Nanobody swaps against the phosphocarrier protein HPr

The starting design is a nanobody (VHH) of 119 residues, set against the phosphocarrier protein HPr from Desulfovibrionales. Every structure and binding effect described here is predicted by computation, not measured.

Target sequence: MNTTDAITKQVYIRNELGLHARPAAQIAQEAAKFSAHIKLKVGDMEADAKSVLDILSLAAARGKSITLQAHGQDAEKAVGHLERFFLDGFGES

Starting nanobody: QVQLQESGGGLVQAGGSLRLSCAASGIISSNILPAWYRQTPGKQRERIAIIHPNGRIEYVDSVKGRFTISRDDAKNTMYLQMNSLIPEDTAVYYCNLHQVINNEVGEFWGRGTQVTVSS

The predicted pose of the binder on its target:
Amino acid sequence: MNTTDAITKQVYIRNELGLHARPAAQIAQEAAKFSAHIKLKVGDMEADAKSVLDILSLAAARGKSITLQAHGQDAEKAVGHLERFFLDGFGES
Amino acid sequence: QVQLQESGGGLVQAGGSLRLSCAASGIISSNILPAWYRQTPGKQRERIAIIHPNGRIEYVDSVKGRFTISRDDAKNTMYLQMNSLIPEDTAVYYCNLHQVINNEVGEFWGRGTQVTVSS
Repeated sequence: MNTTDAITKQVYIRNELGLHARPAAQIAQEAAKFSAHIKLKVGDMEADAKSVLDILSLAAARGKSITLQAHGQDAEKAVGHLERFFLDGFGES
Repeated sequence: QVQLQESGGGLVQAGGSLRLSCAASGIISSNILPAWYRQTPGKQRERIAIIHPNGRIEYVDSVKGRFTISRDDAKNTMYLQMNSLIPEDTAVYYCNLHQVINNEVGEFWGRGTQVTVSS
């Protein structure tokens, strides 16, 4: 795979409280394990997935669609890993 | 413990201006996310202005071009300059702050200040 290619997936907020402090911190911690540059996009807003404050600034509520995008050598692994947290609702109802 | 205190609200005629201040006390890190919200009775609070971590400023469309968010880090104070006010701006205005200290996120709210715009 070409290392300059972007890997993109749509993910959804499933938990009641959305991207509040706990899931934002969890995403940033997990994203930091990868060398890829990882972004979360909502409408015209985007956030560095390794920055908890960036993620919080999205103010994404339950039901919101988010574009998860990564660039770099481990981008596919990063997107797959992070997608699972969104699918699991970050372990919250 | 962080405490936020708004000031500068009041009654103003349509077309007028107000400047809101939000003073933060306590331990304030450089790693912060300051924002202004407003709320009218019976509606949810709406975020109207934010300073993103990279310094980019974002407004909701209803206030863009009329309101300006800013901060003075030396005074631990953020501001909302509100120009060309219209009656629809009548609301309680709240300052909001997230911050990160030692990898822990805190969120804080002010008590709110009433802004009333008469026609």

Numbering is sequential along each chain and follows no antibody scheme. In the binder's CDR1, Leu33 rests on target Leu56 and Ser57. That serine also meets binder Ile50 and forms hydrogen bonds with binder His52 and, through its backbone, framework Arg47. Further along CDR2, Pro53 lies against target Leu53 and Asp54, and Glu58 against target Met45. In CDR3, His98 meets target Leu56, Val100 meets target Leu53, and Val105 covers target Ala21 and Val52.

All swaps are in the binder. Each mutant is made from and compared with the template, the best design so far.

1. Problem: How does Ile32→Thr/Pro53→Val compare with the start? Solution: It ranks far lower. In the template, Ile32 only grazes target Leu53, while Pro53 sits against target Leu53 and Asp54. The mutant cannot be placed reliably on HPr, so its contacts are unknown and neither swap can be singled out.

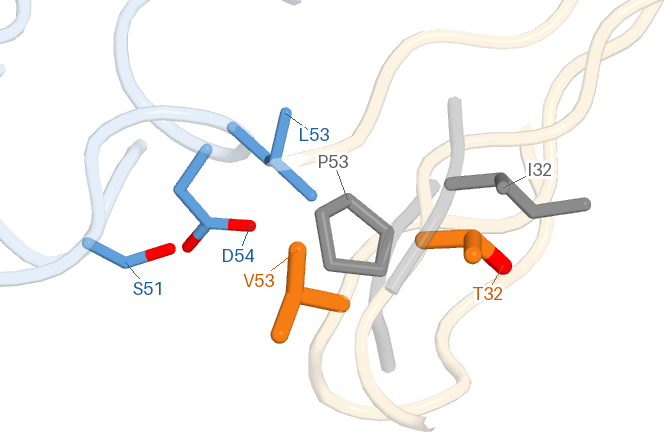
Pro53→Val/Ile32→Thr beside target Ser51, Leu53 and Asp54, with old side chains in gray, new ones in orange and target residues in blue. Each close-up shows one of several predicted models, with close polar atoms joined by dashes; some don't hold up in repeat predictions, and the text doesn't count them.

2. Problem: What does Pro53→Ala do on its own? Solution: Predicted affinity falls sharply, and no dependable complex emerges. Alanine is still nonpolar, but it offers target Leu53 and Asp54 less surface and lacks the ring that restrains the backbone. Either difference could matter.

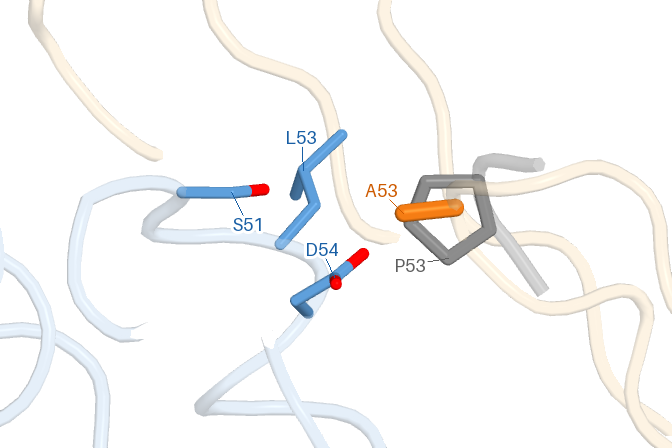
Pro53→Ala, laid onto the template's pose, with target Ser51, Leu53 and Asp54.

3. Problem: How does Pro53→Ser fare? Solution: It comes out far behind in the prediction. A hydroxyl could in principle hydrogen-bond to target Asp54, but the mutant finds no convincing placement. Polarity apparently does not replace proline's contact with target Leu53 or its stiffness.

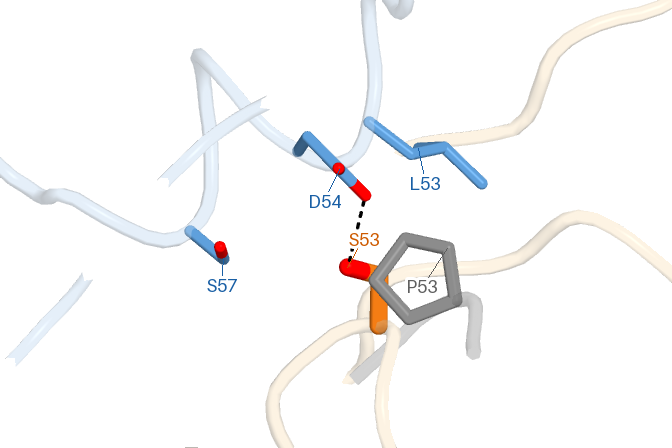
Pro53→Ser with target Leu53, Asp54 and Ser57.

4. Problem: Where does Pro53→Asn rank? Solution: Far lower, with its position on HPr uncertain. An amide serves no better than a methyl or hydroxyl group, which suggests that proline's ring shapes CDR2 for the surface around target Leu53 and Asp54.

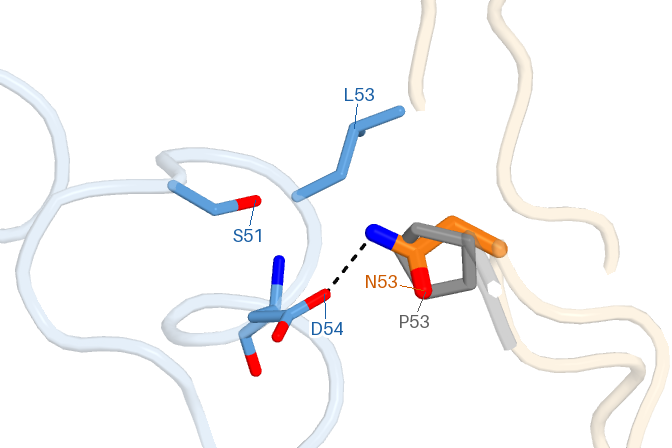
Pro53→Asn with target Ser51, Leu53 and Asp54.

5. Problem: What follows from Val105→Arg in CDR3? Solution: The swap is computed to be strongly unfavorable. Valine lies on a nonpolar patch formed by target Ala21 and Val52. A long, charged side chain probably fits poorly there, though there is no trustworthy complex to inspect.

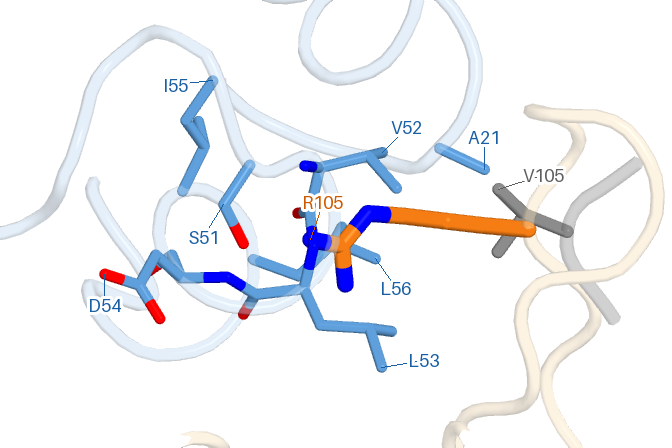
Val105→Arg, laid onto the template's pose, with target Ala21 and Ser51 through Leu56.

6. Problem: Is Val100→Ile/Val105→Phe predicted to bind better or worse? Solution: Much worse, with no settled pose. Both swaps enlarge a nonpolar side chain, the first at target Leu53 and the second at target Ala21 and Val52. Crowding is plausible, but it could arise at either site.

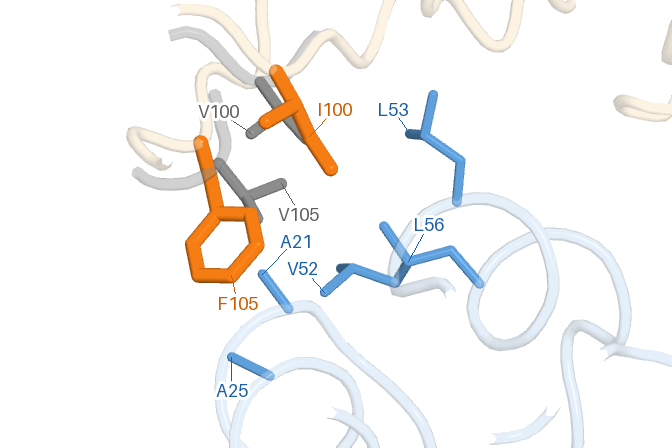
Val105→Phe/Val100→Ile with target Ala21, Ala25, Val52, Leu53 and Leu56.

7. Problem: How does Asn31→Glu/His52→Val/Val100→Tyr fare? Solution: It ranks higher and becomes the template. Glu31, like the asparagine, only brushes target Leu53. Binder Val52 rests against target Ser57, where histidine made a hydrogen bond. Tyr100 reaches target Val52 as well as Leu53, and binder Val105 gains contact with target Leu56. Broader nonpolar contact may explain the gain, but no single swap can take the credit.

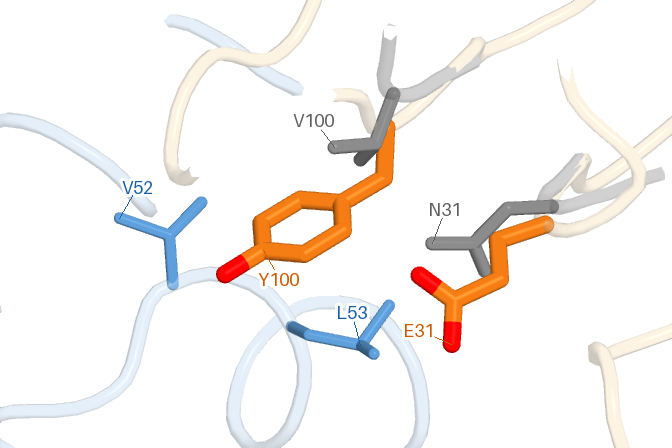
Val100→Tyr/Asn31→Glu with target Val52 and Leu53, the old binder laid onto the new pose.

8. Problem: What does the reversal Glu31→Asn do? Solution: Predicted affinity rises, and this mutant becomes the template, keeping His52→Val/Val100→Tyr. Either residue at position 31 merely skims target Leu53, so the contacts do not explain the difference. The previous gain evidently came from one or both of the other swaps, in spite of the glutamate.

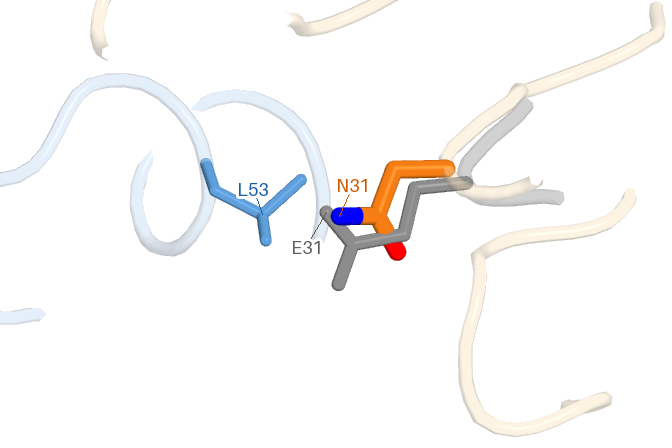
Glu31→Asn with target Leu53.

9. Problem: Where does Arg56→Ser/Tyr100→Phe/Val105→Phe land? Solution: Far behind in the prediction, without a reliable placement. In the current template, CDR2's Arg56 lies along target Met45 and hydrogen-bonds to the backbone of target Ser57. Serine is probably too short to do both. The mutant also drops the hydroxyl of Tyr100 and adds bulk where Val105 meets target Ala21, Val52 and Leu56, so the cause may be shared.

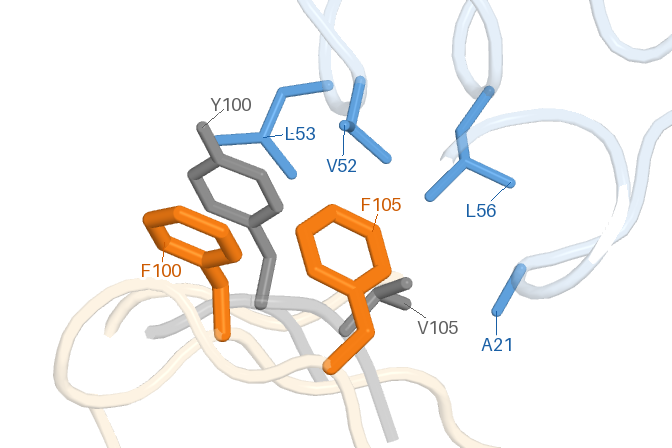
Val105→Phe/Tyr100→Phe with target Ala21, Val52, Leu53 and Leu56.

10. Problem: What is the effect of Val52→Ile/Arg56→Asn? Solution: The mutant is predicted to bind much worse. Binder Val52 rested on target Ser57, whereas isoleucine only grazes it and target Met45. Asn56 keeps neither of arginine's contacts. Binder Pro53 gains target Leu53, but binder Ile50, Val105 and Glu107 lose contact with target Ala59, Val52 and His20, respectively. This change in CDR2 seems to shift the whole interface.

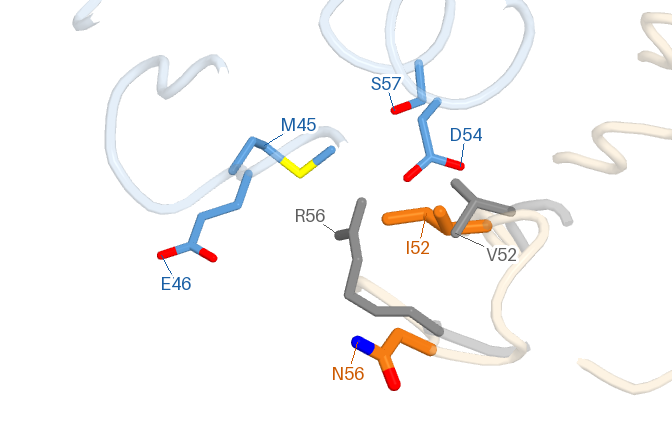
Val52→Ile/Arg56→Asn with target Met45, Glu46, Asp54 and Ser57, the old binder laid onto the new pose.

11. Problem: How does His98→Trp/Val105→Tyr compare with the template? Solution: It ranks far lower, and its pose is unresolved. His98 nestles against target His20, Ala21 and Leu56 and hydrogen-bonds to the Ala21 backbone. Val105 shares target Ala21 and Leu56 with it, so two bulkier side chains may overfill the same space.

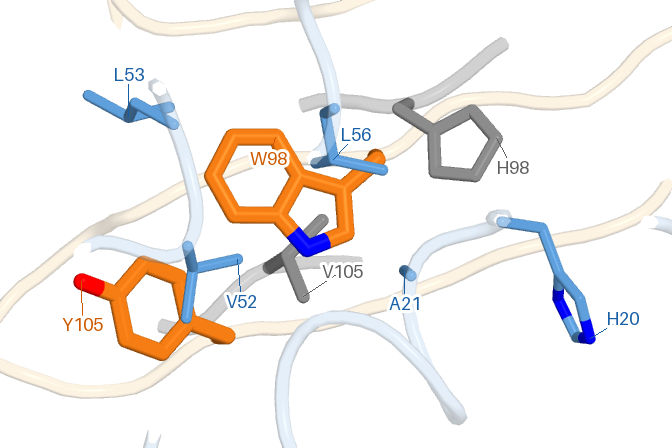
His98→Trp/Val105→Tyr with target His20, Ala21, Val52, Leu53 and Leu56.

12. Problem: What happens with Arg56→Gly? Solution: Predicted affinity falls steeply, and no credible complex remains. Glycine has no side chain to lie along target Met45 or reach the backbone of target Ser57, and it may loosen CDR2. This swap shows that position 56 matters by itself.

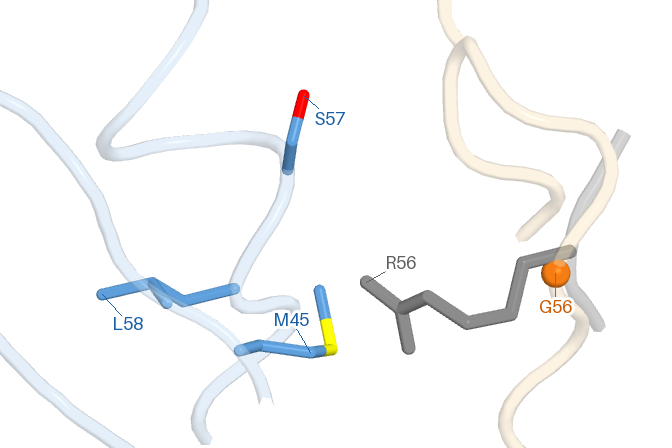
Arg56→Gly with target Met45, Ser57 and Leu58.

13. Problem: Is Tyr100→Gln/Glu107→Leu computed to be favorable or unfavorable? Solution: Strongly unfavorable, leaving the binder's placement in doubt. Glutamine removes the ring that covered target Val52 and Leu53. Glu107 touched target His20 and Ala21, and leucine's side chain cannot reproduce its hydrogen bond to the histidine. Either loss could be responsible.

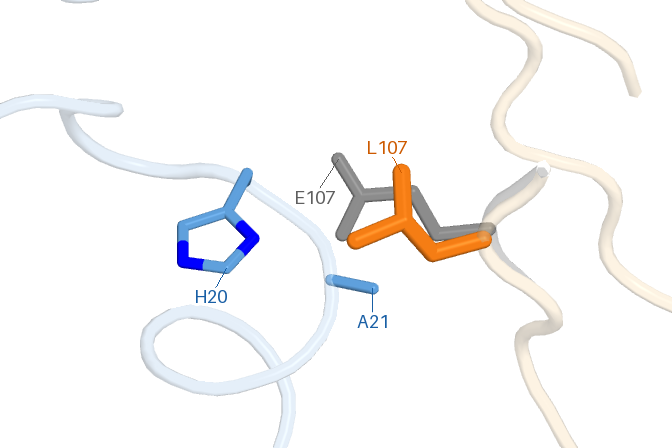
Glu107→Leu, laid onto the template's pose, with target His20 and Ala21.

14. Problem: How does Leu33→Arg/Pro53→Tyr/Tyr100→Arg fare? Solution: It comes out far behind, with no dependable predicted pose. Charged side chains replace Leu33, which met target Leu56, and Tyr100, which met target Val52 and Leu53. That probably suits this nonpolar surface poorly. Binder Pro53 now only skims target Leu53 and Ser57, but replacing it may still distort the loop.

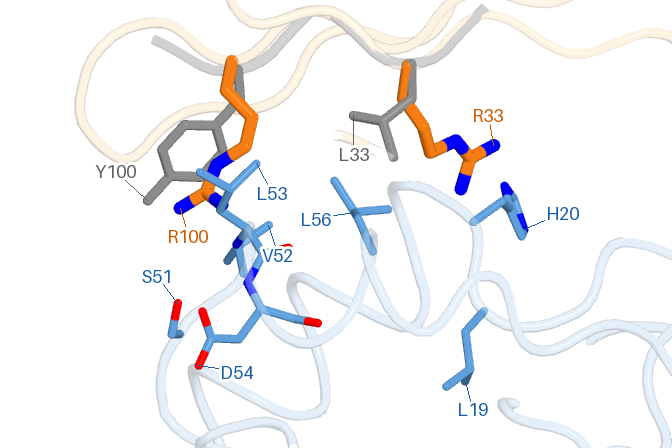
Tyr100→Arg/Leu33→Arg, laid onto the template's pose, with target residues including His20, Val52, Leu53 and Leu56.

15. Problem: What does Ile50→Thr do? Solution: The mutant is predicted to bind much worse. Isoleucine leans on target Ala59, while the smaller, more polar threonine makes no lasting contact. Although binder Pro53 gains target Leu53, three framework residues lose hydrogen bonds: Gln44 to target Arg62, the Arg45 backbone to target Glu16, and Arg47 to the backbone of target Ala59. Ile50 may therefore help seat the framework against HPr.

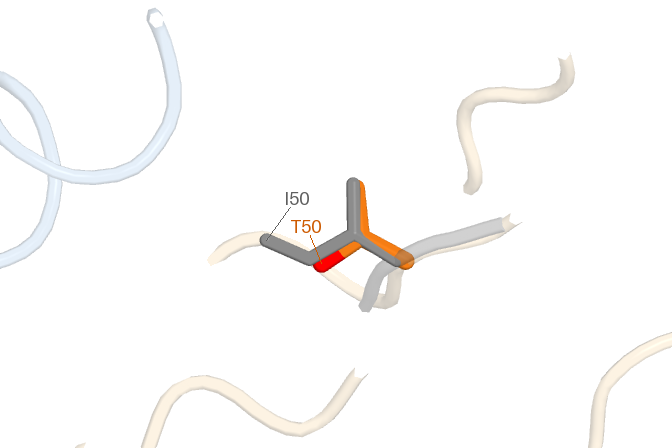
Ile50→Thr, the old binder laid onto the new pose, with no target residue near enough to draw.

16. Problem: Where does Leu33→Lys/Tyr100→Phe/Asn103→Gly rank? Solution: Far lower, and it cannot be positioned with confidence. Lysine brings a charge to where Leu33 met target Leu56, a plausible cost. However, Tyr100 also loses its hydroxyl, and glycine may make CDR3 floppier even though Asn103 had no stable contact, so the cause stays open.

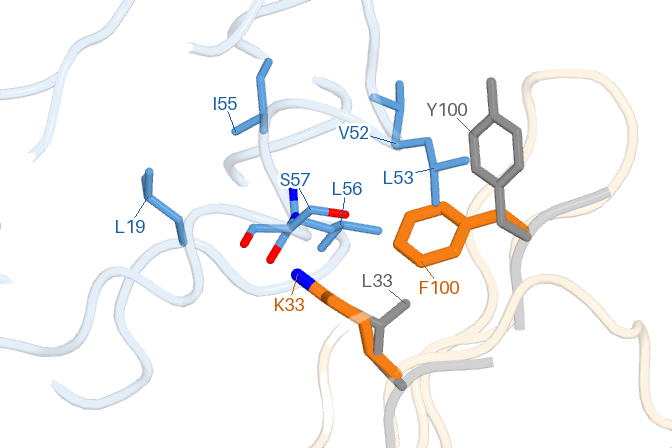
Leu33→Lys/Tyr100→Phe, laid onto the template's pose, with target residues including Val52, Leu53, Leu56 and Ser57.

17. Problem: What follows from Tyr100→Val/Asn103→Gln? Solution: The mutant comes out ahead in the prediction and becomes the template. Val100 keeps contact with target Leu53 but gives up target Val52. Where Asn103 had no steady partner, Gln103 hydrogen-bonds to the backbone of target Lys50 and Val52, and binder Asn31 now settles against target Leu53. Glutamine's extra methylene probably supplies the reach for those bonds, though neither swap is tested alone.

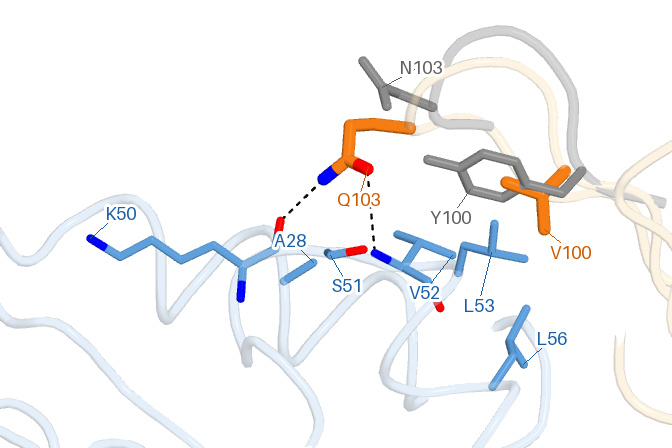
Tyr100→Val/Asn103→Gln with target Ala28, Lys50, Ser51, Val52, Leu53 and Leu56.

18. Problem: How does Asn31→Val compare with the template? Solution: It ranks lower. Asparagine lay against target Leu53, but valine, although nonpolar, makes no persistent contact. Binder Pro53 gains target Ser57, while binder Val52 loses its contact with that serine and Arg56 loses its hydrogen bond to the serine's backbone. The CDR1 swap appears to reposition CDR2.

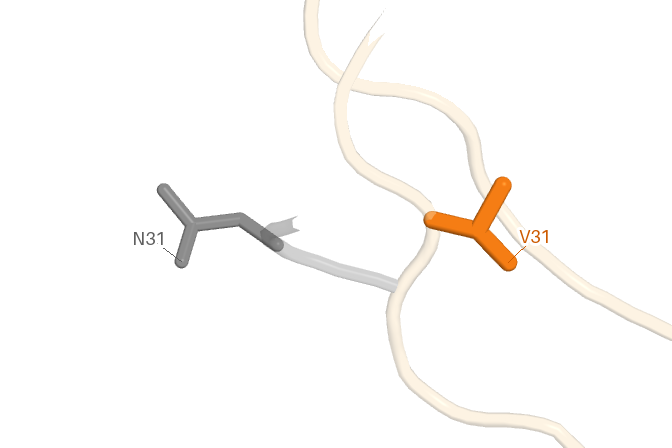
Asn31→Val, the old binder laid onto the new pose, with no target residue within drawing range.

19. Problem: What is the effect of Val105→Ser? Solution: Predicted affinity falls sharply, with no reliable pose. Small, polar serine is probably a poor cover for target Ala21, Val52 and Leu56. Together with the arginine and aromatic mutants, this suggests that position 105 needs a side chain both compact and nonpolar.

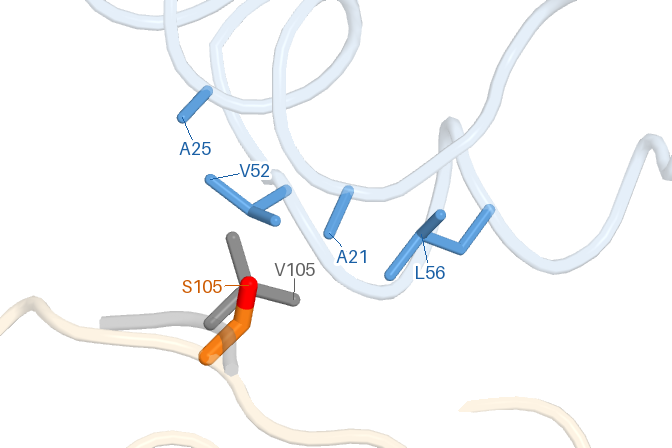
Val105→Ser with target Ala21, Ala25, Val52 and Leu56.

The best design overall is mutant 17, which ranks far higher than the start. Because positions 31 and 100 return to their original residues, it carries only His52→Val/Asn103→Gln, and its interface is predicted with confidence.

Final nanobody: QVQLQESGGGLVQAGGSLRLSCAASGIISSNILPAWYRQTPGKQRERIAIIVPNGRIEYVDSVKGRFTISRDDAKNTMYLQMNSLIPEDTAVYYCNLHQVINQEVGEFWGRGTQVTVSS

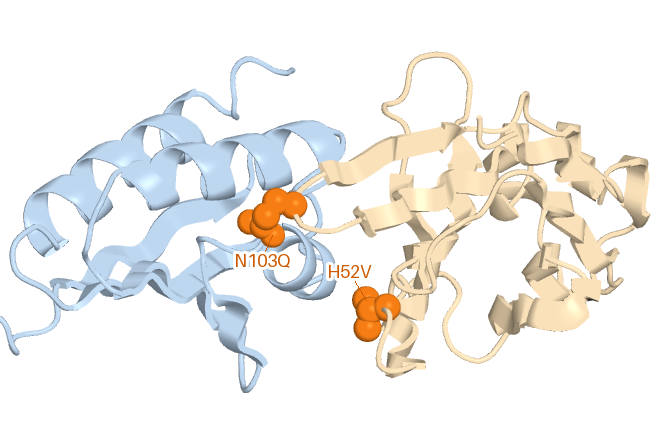
The final complex, with HPr in pale blue, the nanobody in pale orange and the side chains from His52→Val/Asn103→Gln as orange spheres.

What does this target want from a binder? At the center, the predictions favor nonpolar side chains of modest size over the helical surface formed by target Ala21, Val52, Leu53 and Leu56. Binder Val105 is the clearest case, supported by Leu33 and by position 100, where both valine and tyrosine appear in improved designs. In CDR2, they favor Ile50 against target Ala59, valine at 52 against target Ser57, and proline at 53, perhaps more for loop shape than for contact.

Around that center, the favored design has polar groups that reach the target's backbone: binder Arg56 to target Ser57, His98 to target Ala21, Gln103 to target Lys50 and Val52, and Arg47 to target Ala59. Binder Glu107 bonds to target His20, and at binder position 31 asparagine outranks glutamate and valine. The framework widens the interface, with Tyr37 and Trp109 on target Leu17, Gln44 bonded to target Arg62, and the Arg45 backbone bonded to target Glu16.

The predictions argue against replacing binder Pro53, shortening Arg56, or making Ile50 or Val105 polar. With less certainty, since these swaps come only in combination, they also disfavor larger aromatic rings at binder positions 98 and 105, positive charge at 33 or 100, and leucine at 107.